# A nanobody against a prophage killer protein

The target is the prophage maintenance system killer protein from Mycobacteriales.

Target sequence: MSIEHLSGTIIEGINARIGGGLRDHEMLAGAVGRPMTSAFGQEAFPTVWDKAGVYIHSLSSTQCFSDGNKRTAWISAVTFLELNGVGLRPVMTVEAEAFVLAVSRSLFDTTDDPGRTLRRAAEWFRVNAIW

Starting nanobody, numbered sequentially rather than by an antibody scheme: QVQLQESGGGLVQAGGSLRLSCAASGNLDRYSSLGWYRQAPGKERELVAGIPRGGLFRYADSVKGRFTISRDNAKNTVYLQMNSLKPEDTAVYYCAVKLKPLVVLLRSKRYWGQGTQVTVSS

Modelled complex:
């Protein structure tokens, strides 16, 4: 069973339900495509954990929607995990907001390690997953 | 409609083996996860082995190296091969699946079989 990715239609629908609206079709298309990025036959984000972190980063750090970008990012990442058979432990709202903010700002990246935030996000999803 | 039919349970001596089968309704690709859980008397139901999408199989620490989950897509069947069985493996074993969400959901519903008893004698 291969990994199923979110469509732009699903992500737009998530945002619409929380009161937003699509502002930039090209930004959304980029966010939809980024988790599937590959080079030289290798996926840049091979695991469901890596991809969940990328959904958070891409949707929360861009302005695809007029409102609710961070909440859309969180719900999209959780929906992606559920689509692929993975749940999360209960997560308090303040914890989820802090997590999304940290990822959106690339808070743990360094000059020598610009991928560090995304790897930490993937590890966070892996550790907090339930079956 | 999700229908799960378990088989293969029984009484076995310690060190023995059993293979559990779960026939699932429809094509297995309709599910986001396939799994086996167990519940011993007086204990909470626990994951034994699971197959999410993306090929990252999961096992409880207590069964690693002894149990193997697998699937046969042509037969729409999930298996649990249980080797080197121990008395602490005695439980009711449940097949479980989650459907792929049709719409955005904050949580997925898990569907359960009726269970099959595995009893491991010392």
């Amino acid at each position: 069973m291969s990994i199923e990715h979110l469509s732009g239609t699903i992500i737009e629908g998530i945002n619409a339900r929380i009161g937003g609206g699509l502002r930039d079709h090209e930004m959304l298309a980029g966010a939809v495509g980024r988790p599937m990025t590959s080079a030289f036959g290798q996926e840049a984000f091979p695991t469901v954990w890596d991809k969940a972190g990328v959904y958070i980063h891409s949707l929360s750090s861009t302005q695809c929607f007029s409102d609710g970008n961070k909440r859309t990012a969180w719900i999209s990442a959780v929906t992606f995990l559920e689509l692929n058979g993975v749940g999360l432990r209960p997560v308090m709202t303040v914890e989820a907001e802090a997590f999304v903010l940290a990822v959106s700002r690339s808070l743990f990246d360094t000059t020598d390690d610009p991928g560090r935030t995304l790897r930490r996000a993937a590890e966070w999803f892996r550790v907090n997953a339930i079956w | 409609q999700v229908q799960l039919q378990e088989s293969g349970g029984g009484l076995v001596q310690a060190g023995g083996s059993l293979r559990l089968s779960c026939a699932a309704s429809g094509n297995l690709d309709r599910y986001s996860s396939l799994g086996w859980y167990r519940q011993a008397p007086g204990k909470e139901r626990e994951l034994v082995a699971g197959i999410p999408r993306g090929g990252l199989f999961r096992y409880a620490d207590s069964v690693k190296g002894r149990f193997t989950i697998s699937r046969d897509n042509a037969k729409n069947t999930v298996y649990l091969q249980m080797n080197s069985l121990k008395p602490e493996d005695t439980a009711v074993y449940y097949c479980a699946v989650k459907l792929k969400p049709l719409v955005v959901l904050l949580r997925s519903k898990r569907y359960w079989g009726q269970g099959t008893q595995v009893t491991v004698s010392s």

All structures and binding effects here come from computation, not measurement.

## Candidate 1

Q: In the binder's CDR1, S32 rests against target N84 and S33 against target G85. If we make S32I/S33K, does predicted binding suffer?

A: No, it improves, and this becomes the current lead. Both new residues meet target G85, and K33 also reaches target W131, to which binder Y37 gains a hydrogen bond. Binder G54 switches its backbone hydrogen bond from target M1 to N84. Longer side chains probably cover this surface better, though neither change is tested alone.

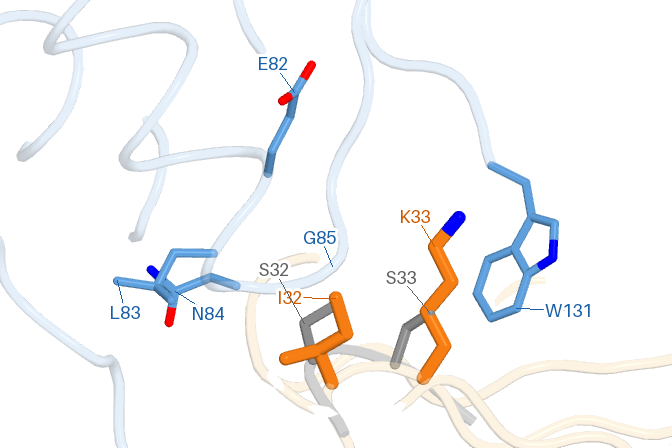
S32I/S33K near target N84, G85 and W131, with old side chains gray, new ones orange and target residues blue. Only one of the repeated predictions is pictured each time, with dashes for its possible hydrogen bonds; only those that persist from model to model count as bonds in the text.

## Candidate 2

Q: Binder K33 and P52 contact target G85 and W131, G55 grazes target V48, W49 and V86, and L105 meets target T79. Does K33S/P52T/G55I/L105R compromise modelled recognition?

A: Yes, severely, and no reliable bound structure emerges. Shortening K33 or crowding position 55 could be responsible, but the changes cannot be separated.

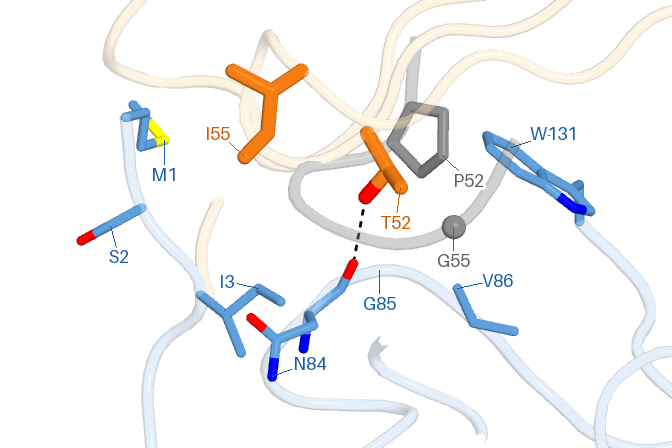
P52T/G55I near target N84, G85, V86 and W131.

## Candidate 3

Q: Binder L28 brushes target M1, and binder G50 lies just within reach of target W131. Is predicted binding better after L28F/G50Y, or not?

A: It is far worse, with no convincing placement on the target. A light contact need not mean spare room, and a ring may not fit where glycine sat.

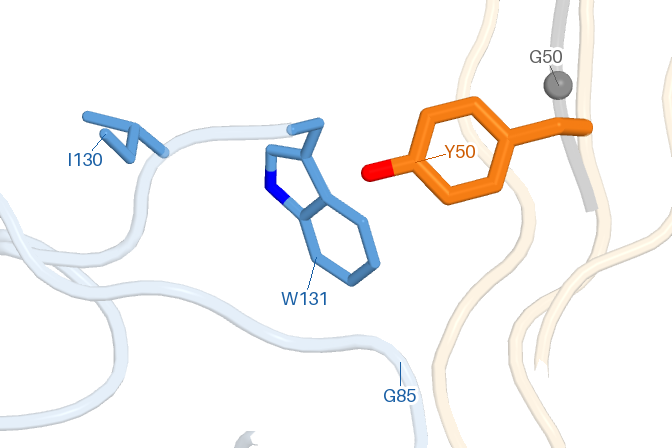
G50Y near target G85, I130 and W131.

## Candidate 4

Q: In CDR2, binder P52 leans on target G85 and W131. Where does P52S belong: stronger predicted binder, weaker, or no change?

A: Stronger, and it becomes the current lead. S52 stays against G85 and hydrogen-bonds to the backbone of target N84, while binder L56 now contacts W131. Serine's hydroxyl probably suits this exposed backbone, to which proline can donate no hydrogen bond.

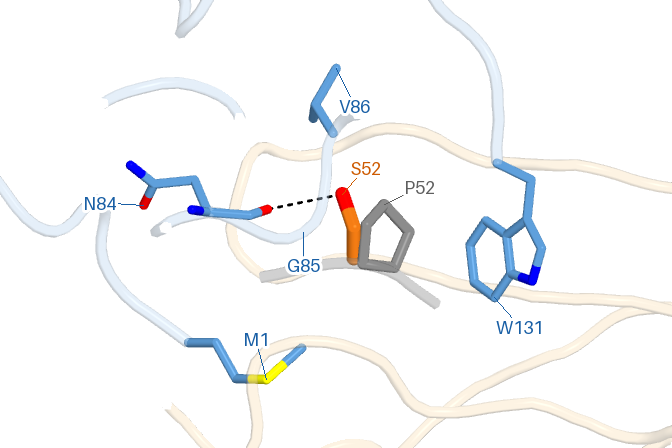
P52S near target N84, G85 and W131.

## Candidate 5

Q: Binder R53 lies against target M1, S2, E4 and N84, hydrogen-bonding to the S2 and N84 backbones. Both it and binder K100 form salt bridges with E4. Binder L28 skims target M1, and I32 meets target G85. Do you expect L28V/I32M/R53L/K100A to improve, impair or maintain binding?

A: It likely impairs binding greatly, and the complex cannot be modelled with confidence. Removing the positive charges beside E4 is a plausible cause, though not an isolated one.

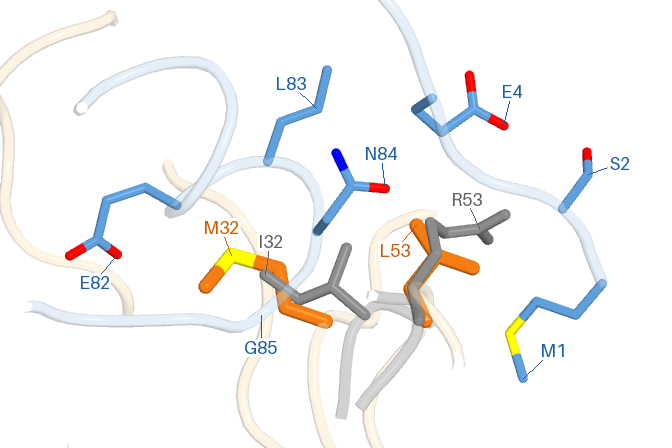
R53L/I32M near target M1, E4, N84 and G85.

## Candidate 6

Q: Binder L28, I32 and G50 sit by target M1, G85 and W131 respectively, while R53 links target S2, E4 and N84. With L28Y/I32V/G50K/R53K, would predicted binding suffer?

A: Yes, heavily, leaving no dependable binding arrangement. Lysine keeps the charge at 53 but lacks arginine's broad hydrogen-bonding group. The long side chain at 50 is another suspect.

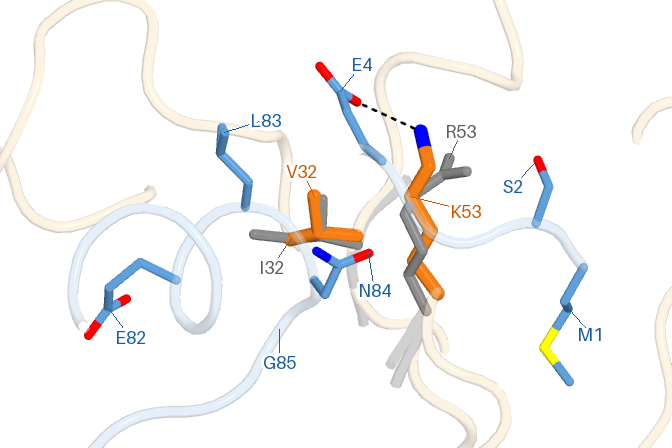
R53K/I32V near target S2, E4, N84 and G85.

## Candidate 7

Q: In the current lead, CDR3 residue L105 rests against R17 on a target helix. Does L105V compromise computed recognition?

A: No, recognition is about the same, and the current lead keeps leucine. The shorter valine only brushes R17, suggesting that leucine's contact contributes little.

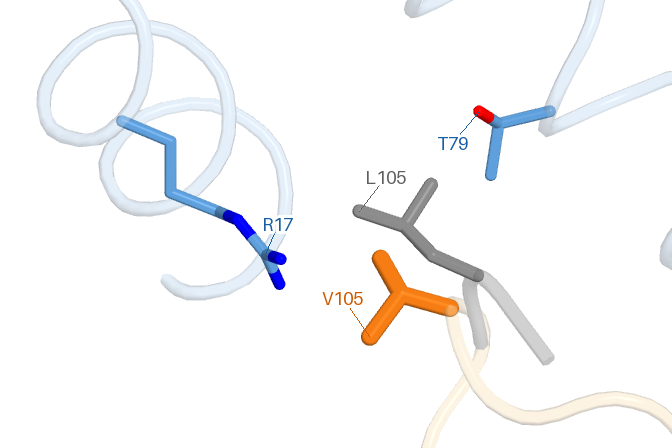
L105V near target R17 and T79.

## Candidate 8

Q: Binder G54 in CDR2 shares a backbone hydrogen bond with target N84. Is modelled binding better after G54Q?

A: No, it is much worse. Q54 contacts target N84 and V86, but the backbone bond disappears. Binder L34 loses target M1, R53 loosens against target S2, and Y37 loses a hydrogen bond to target W131. The loop may need glycine's small size or backbone freedom to seat properly.

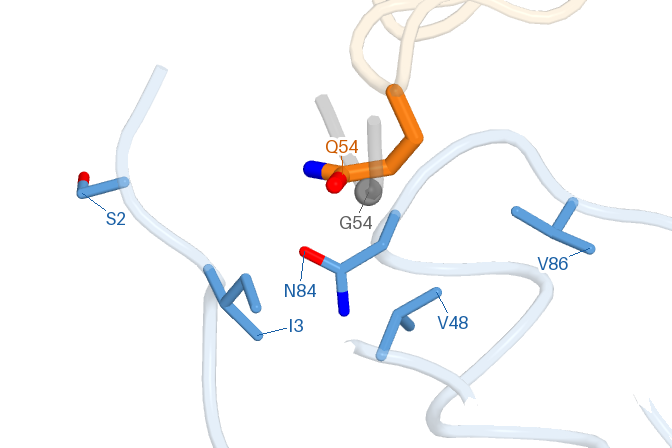
G54Q near target S2, N84 and V86.

## Candidate 9

Q: Binder G50, in CDR2, makes only glancing contact with target W131. Does G50V give a stronger predicted binder, a weaker one, or no change?

A: A much weaker one. Valine still only grazes W131, while binder K33 loses its contact with that residue and Y37 loses a hydrogen bond to it. New hydrogen bonds from binder K33 and G54 to the backbones of target G85 and M1 do not compensate. Added bulk seems to disturb the neighbors holding W131, which would also fit candidates 3 and 6.

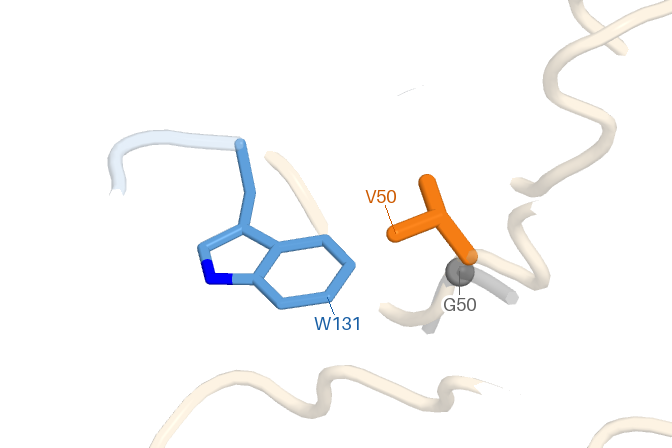
G50V beside target W131.

## Candidate 10

Q: Binder L28 and Y31 lightly touch target M1, R53 pairs with target E4, and V104 sits against target I10 and T79. What is your estimate for L28F/Y31F/R53Y/V104F: improved, impaired or maintained binding?

A: Likely much impaired. F28 and F31 make no lasting contact, and F104 meets target I10 and L83. Y53 touches target S2, I3 and N84 without arginine's salt bridge or hydrogen bonds. Binder R30 now pairs with E4, but I32, L34 and L56 lose contacts. Losing the R53 network may explain the shift, although the other changes could contribute.

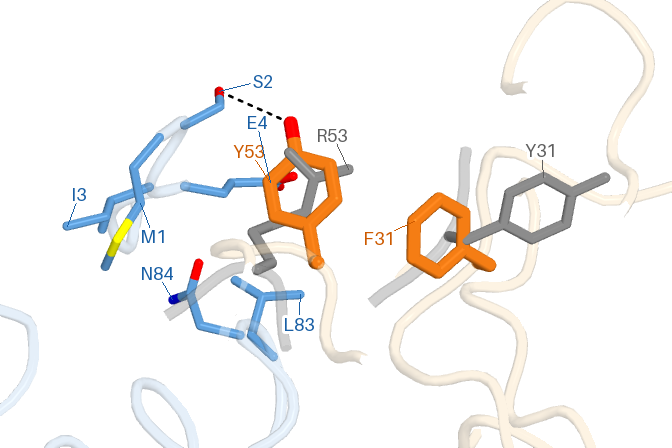
R53Y/Y31F near target S2, I3, E4 and N84.

## Candidate 11

Q: Binder I32 contacts target G85 and L105 target R17, while L56 lies against target W131 and G50 skims it. If we make I32G/G50H/L56I/L105G, does predicted binding suffer?

A: Yes, greatly, and the nanobody finds no credible position. The glycines remove contact surface, while histidine adds bulk at 50, where valine alone is costly. Either effect could matter.

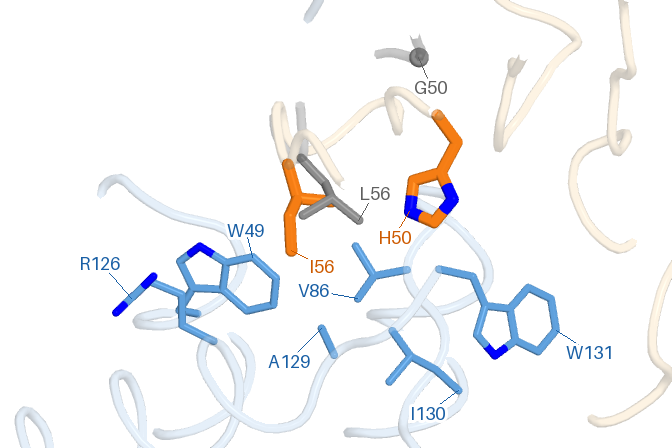
L56I/G50H near target W49, V86 and W131.

## Candidate 12

Q: In CDR1, binder I32 meets target G85 and binder L34 meets target M1. Does I32L/L34D compromise modelled recognition?

A: Yes, badly, with no trustworthy complex to inspect. Charged aspartate is probably a poor partner for methionine and may also disturb the nanobody's own packing, though I32L cannot be cleared.

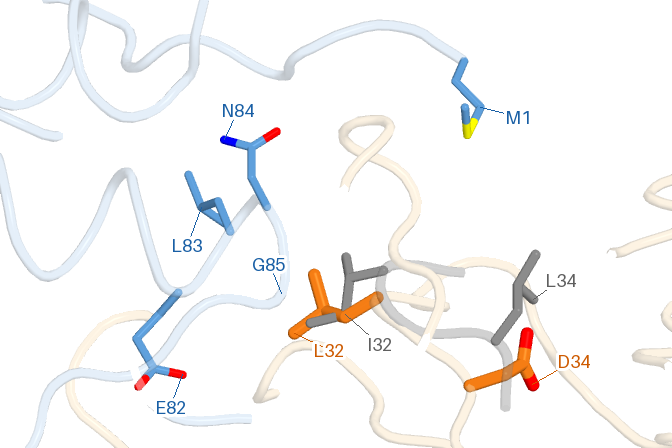
I32L/L34D near target M1, N84 and G85.

## Candidate 13

Q: Return to binder G54 and its backbone hydrogen bond with target N84. Is predicted binding better after G54H, or not?

A: It is far worse. H54 touches target I3 and N84 but gives up that bond. Binder L34 loses target M1, and R53 fits less closely against target S2 and E4. As with glutamine, a side chain here appears to unseat the loop.

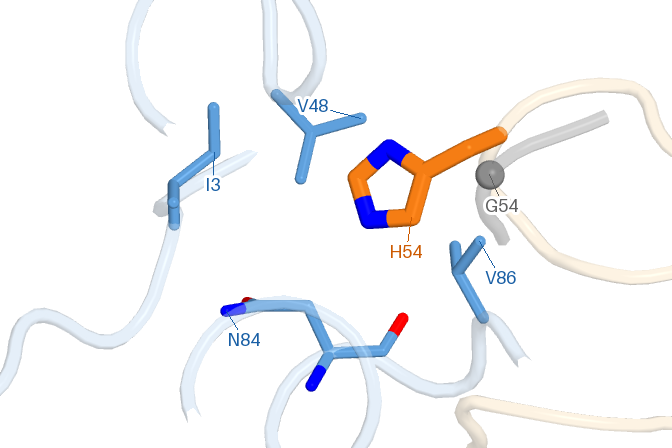
G54H near target I3, N84 and V86, with the old binder laid onto the new pose.

## Candidate 14

Q: In CDR3, binder L105 contacts target R17, while V103, R107 and R110 have no consistent partner in the current lead. Is V103T/L105W/R107G/R110Y predicted to bind more strongly, more weakly, or the same?

A: More strongly, and it becomes the current lead. W105 spreads across target G13, I14 and R17. Y110 brushes target W131, while T103 and G107 make no lasting contact. A broad ring plausibly suits the flat patch that G13 leaves on this helix, but tryptophan is not tested alone.

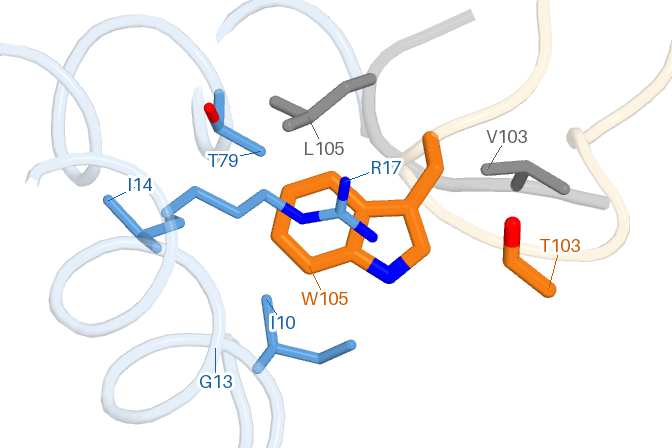
L105W/V103T near target G13, I14 and R17.

## Candidate 15

Q: Binder K100 forms a salt bridge with target E4, and V104 rests on target I10 and T79. Binder Y31 and Y110 graze target M1 and W131 respectively. Do you expect Y31R/K100R/V104E/Y110F to improve, impair or maintain binding?

A: It likely impairs binding sharply, and the bound structure is uncertain. Putting glutamate against the nonpolar I10 is a reasonable suspect, but its effect cannot be separated from the rest.

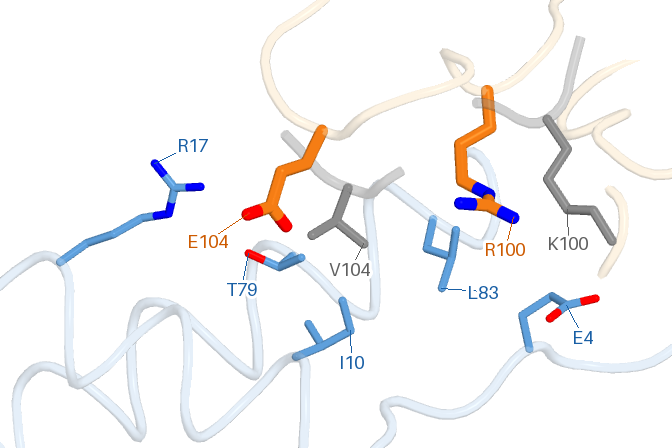
K100R/V104E near target E4, I10 and T79, with the variant laid onto the earlier design's pose.

## The final design

Candidate 14 is the best overall, carrying S32I/S33K/P52S/V103T/L105W/R107G/R110Y. It is predicted to bind far better than the starting nanobody, through a confidently modelled interface.

Final sequence: QVQLQESGGGLVQAGGSLRLSCAASGNLDRYIKLGWYRQAPGKERELVAGISRGGLFRYADSVKGRFTISRDNAKNTVYLQMNSLKPEDTAVYYCAVKLKPLTVWLGSKYYWGQGTQVTVSS

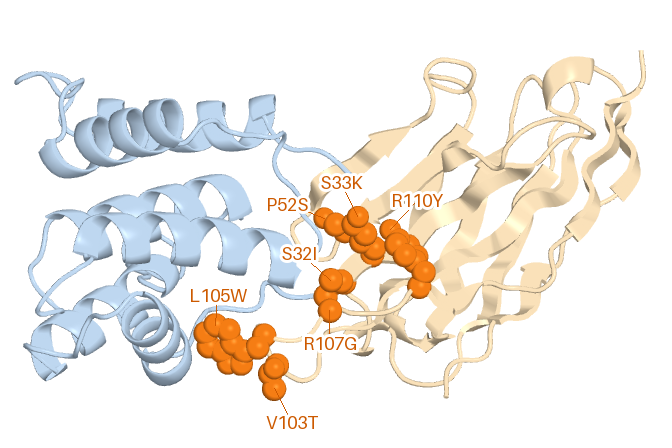
The whole final complex, with the target pale blue, the binder pale orange and side chains that differ from the start as orange spheres.

## What this target wants

At target N84 and G85, the predictions favor close backbone contact. Binder S52 supplies a small hydrogen-bonding side chain, G54 stays glycine, and I32 and K33 together cover G85. Binder K33, Y37, L47, L56 and R58 surround target W131, apparently helped by glycine at 50.

At the target's N-terminus, they favor binder R53 and K100 as positive partners for E4, with nonpolar L34 against M1. On the target's helices, they favor nonpolar V104 against I10 and T79, and broad, aromatic W105 across G13, I14 and R17.

The clearest things to avoid are bulky side chains at binder positions 50 and 54, where single changes greatly weaken predicted binding. Replacing R53 or K100, or putting an acidic residue at 34 or 104, also looks unfavorable, though that evidence comes only from combined changes.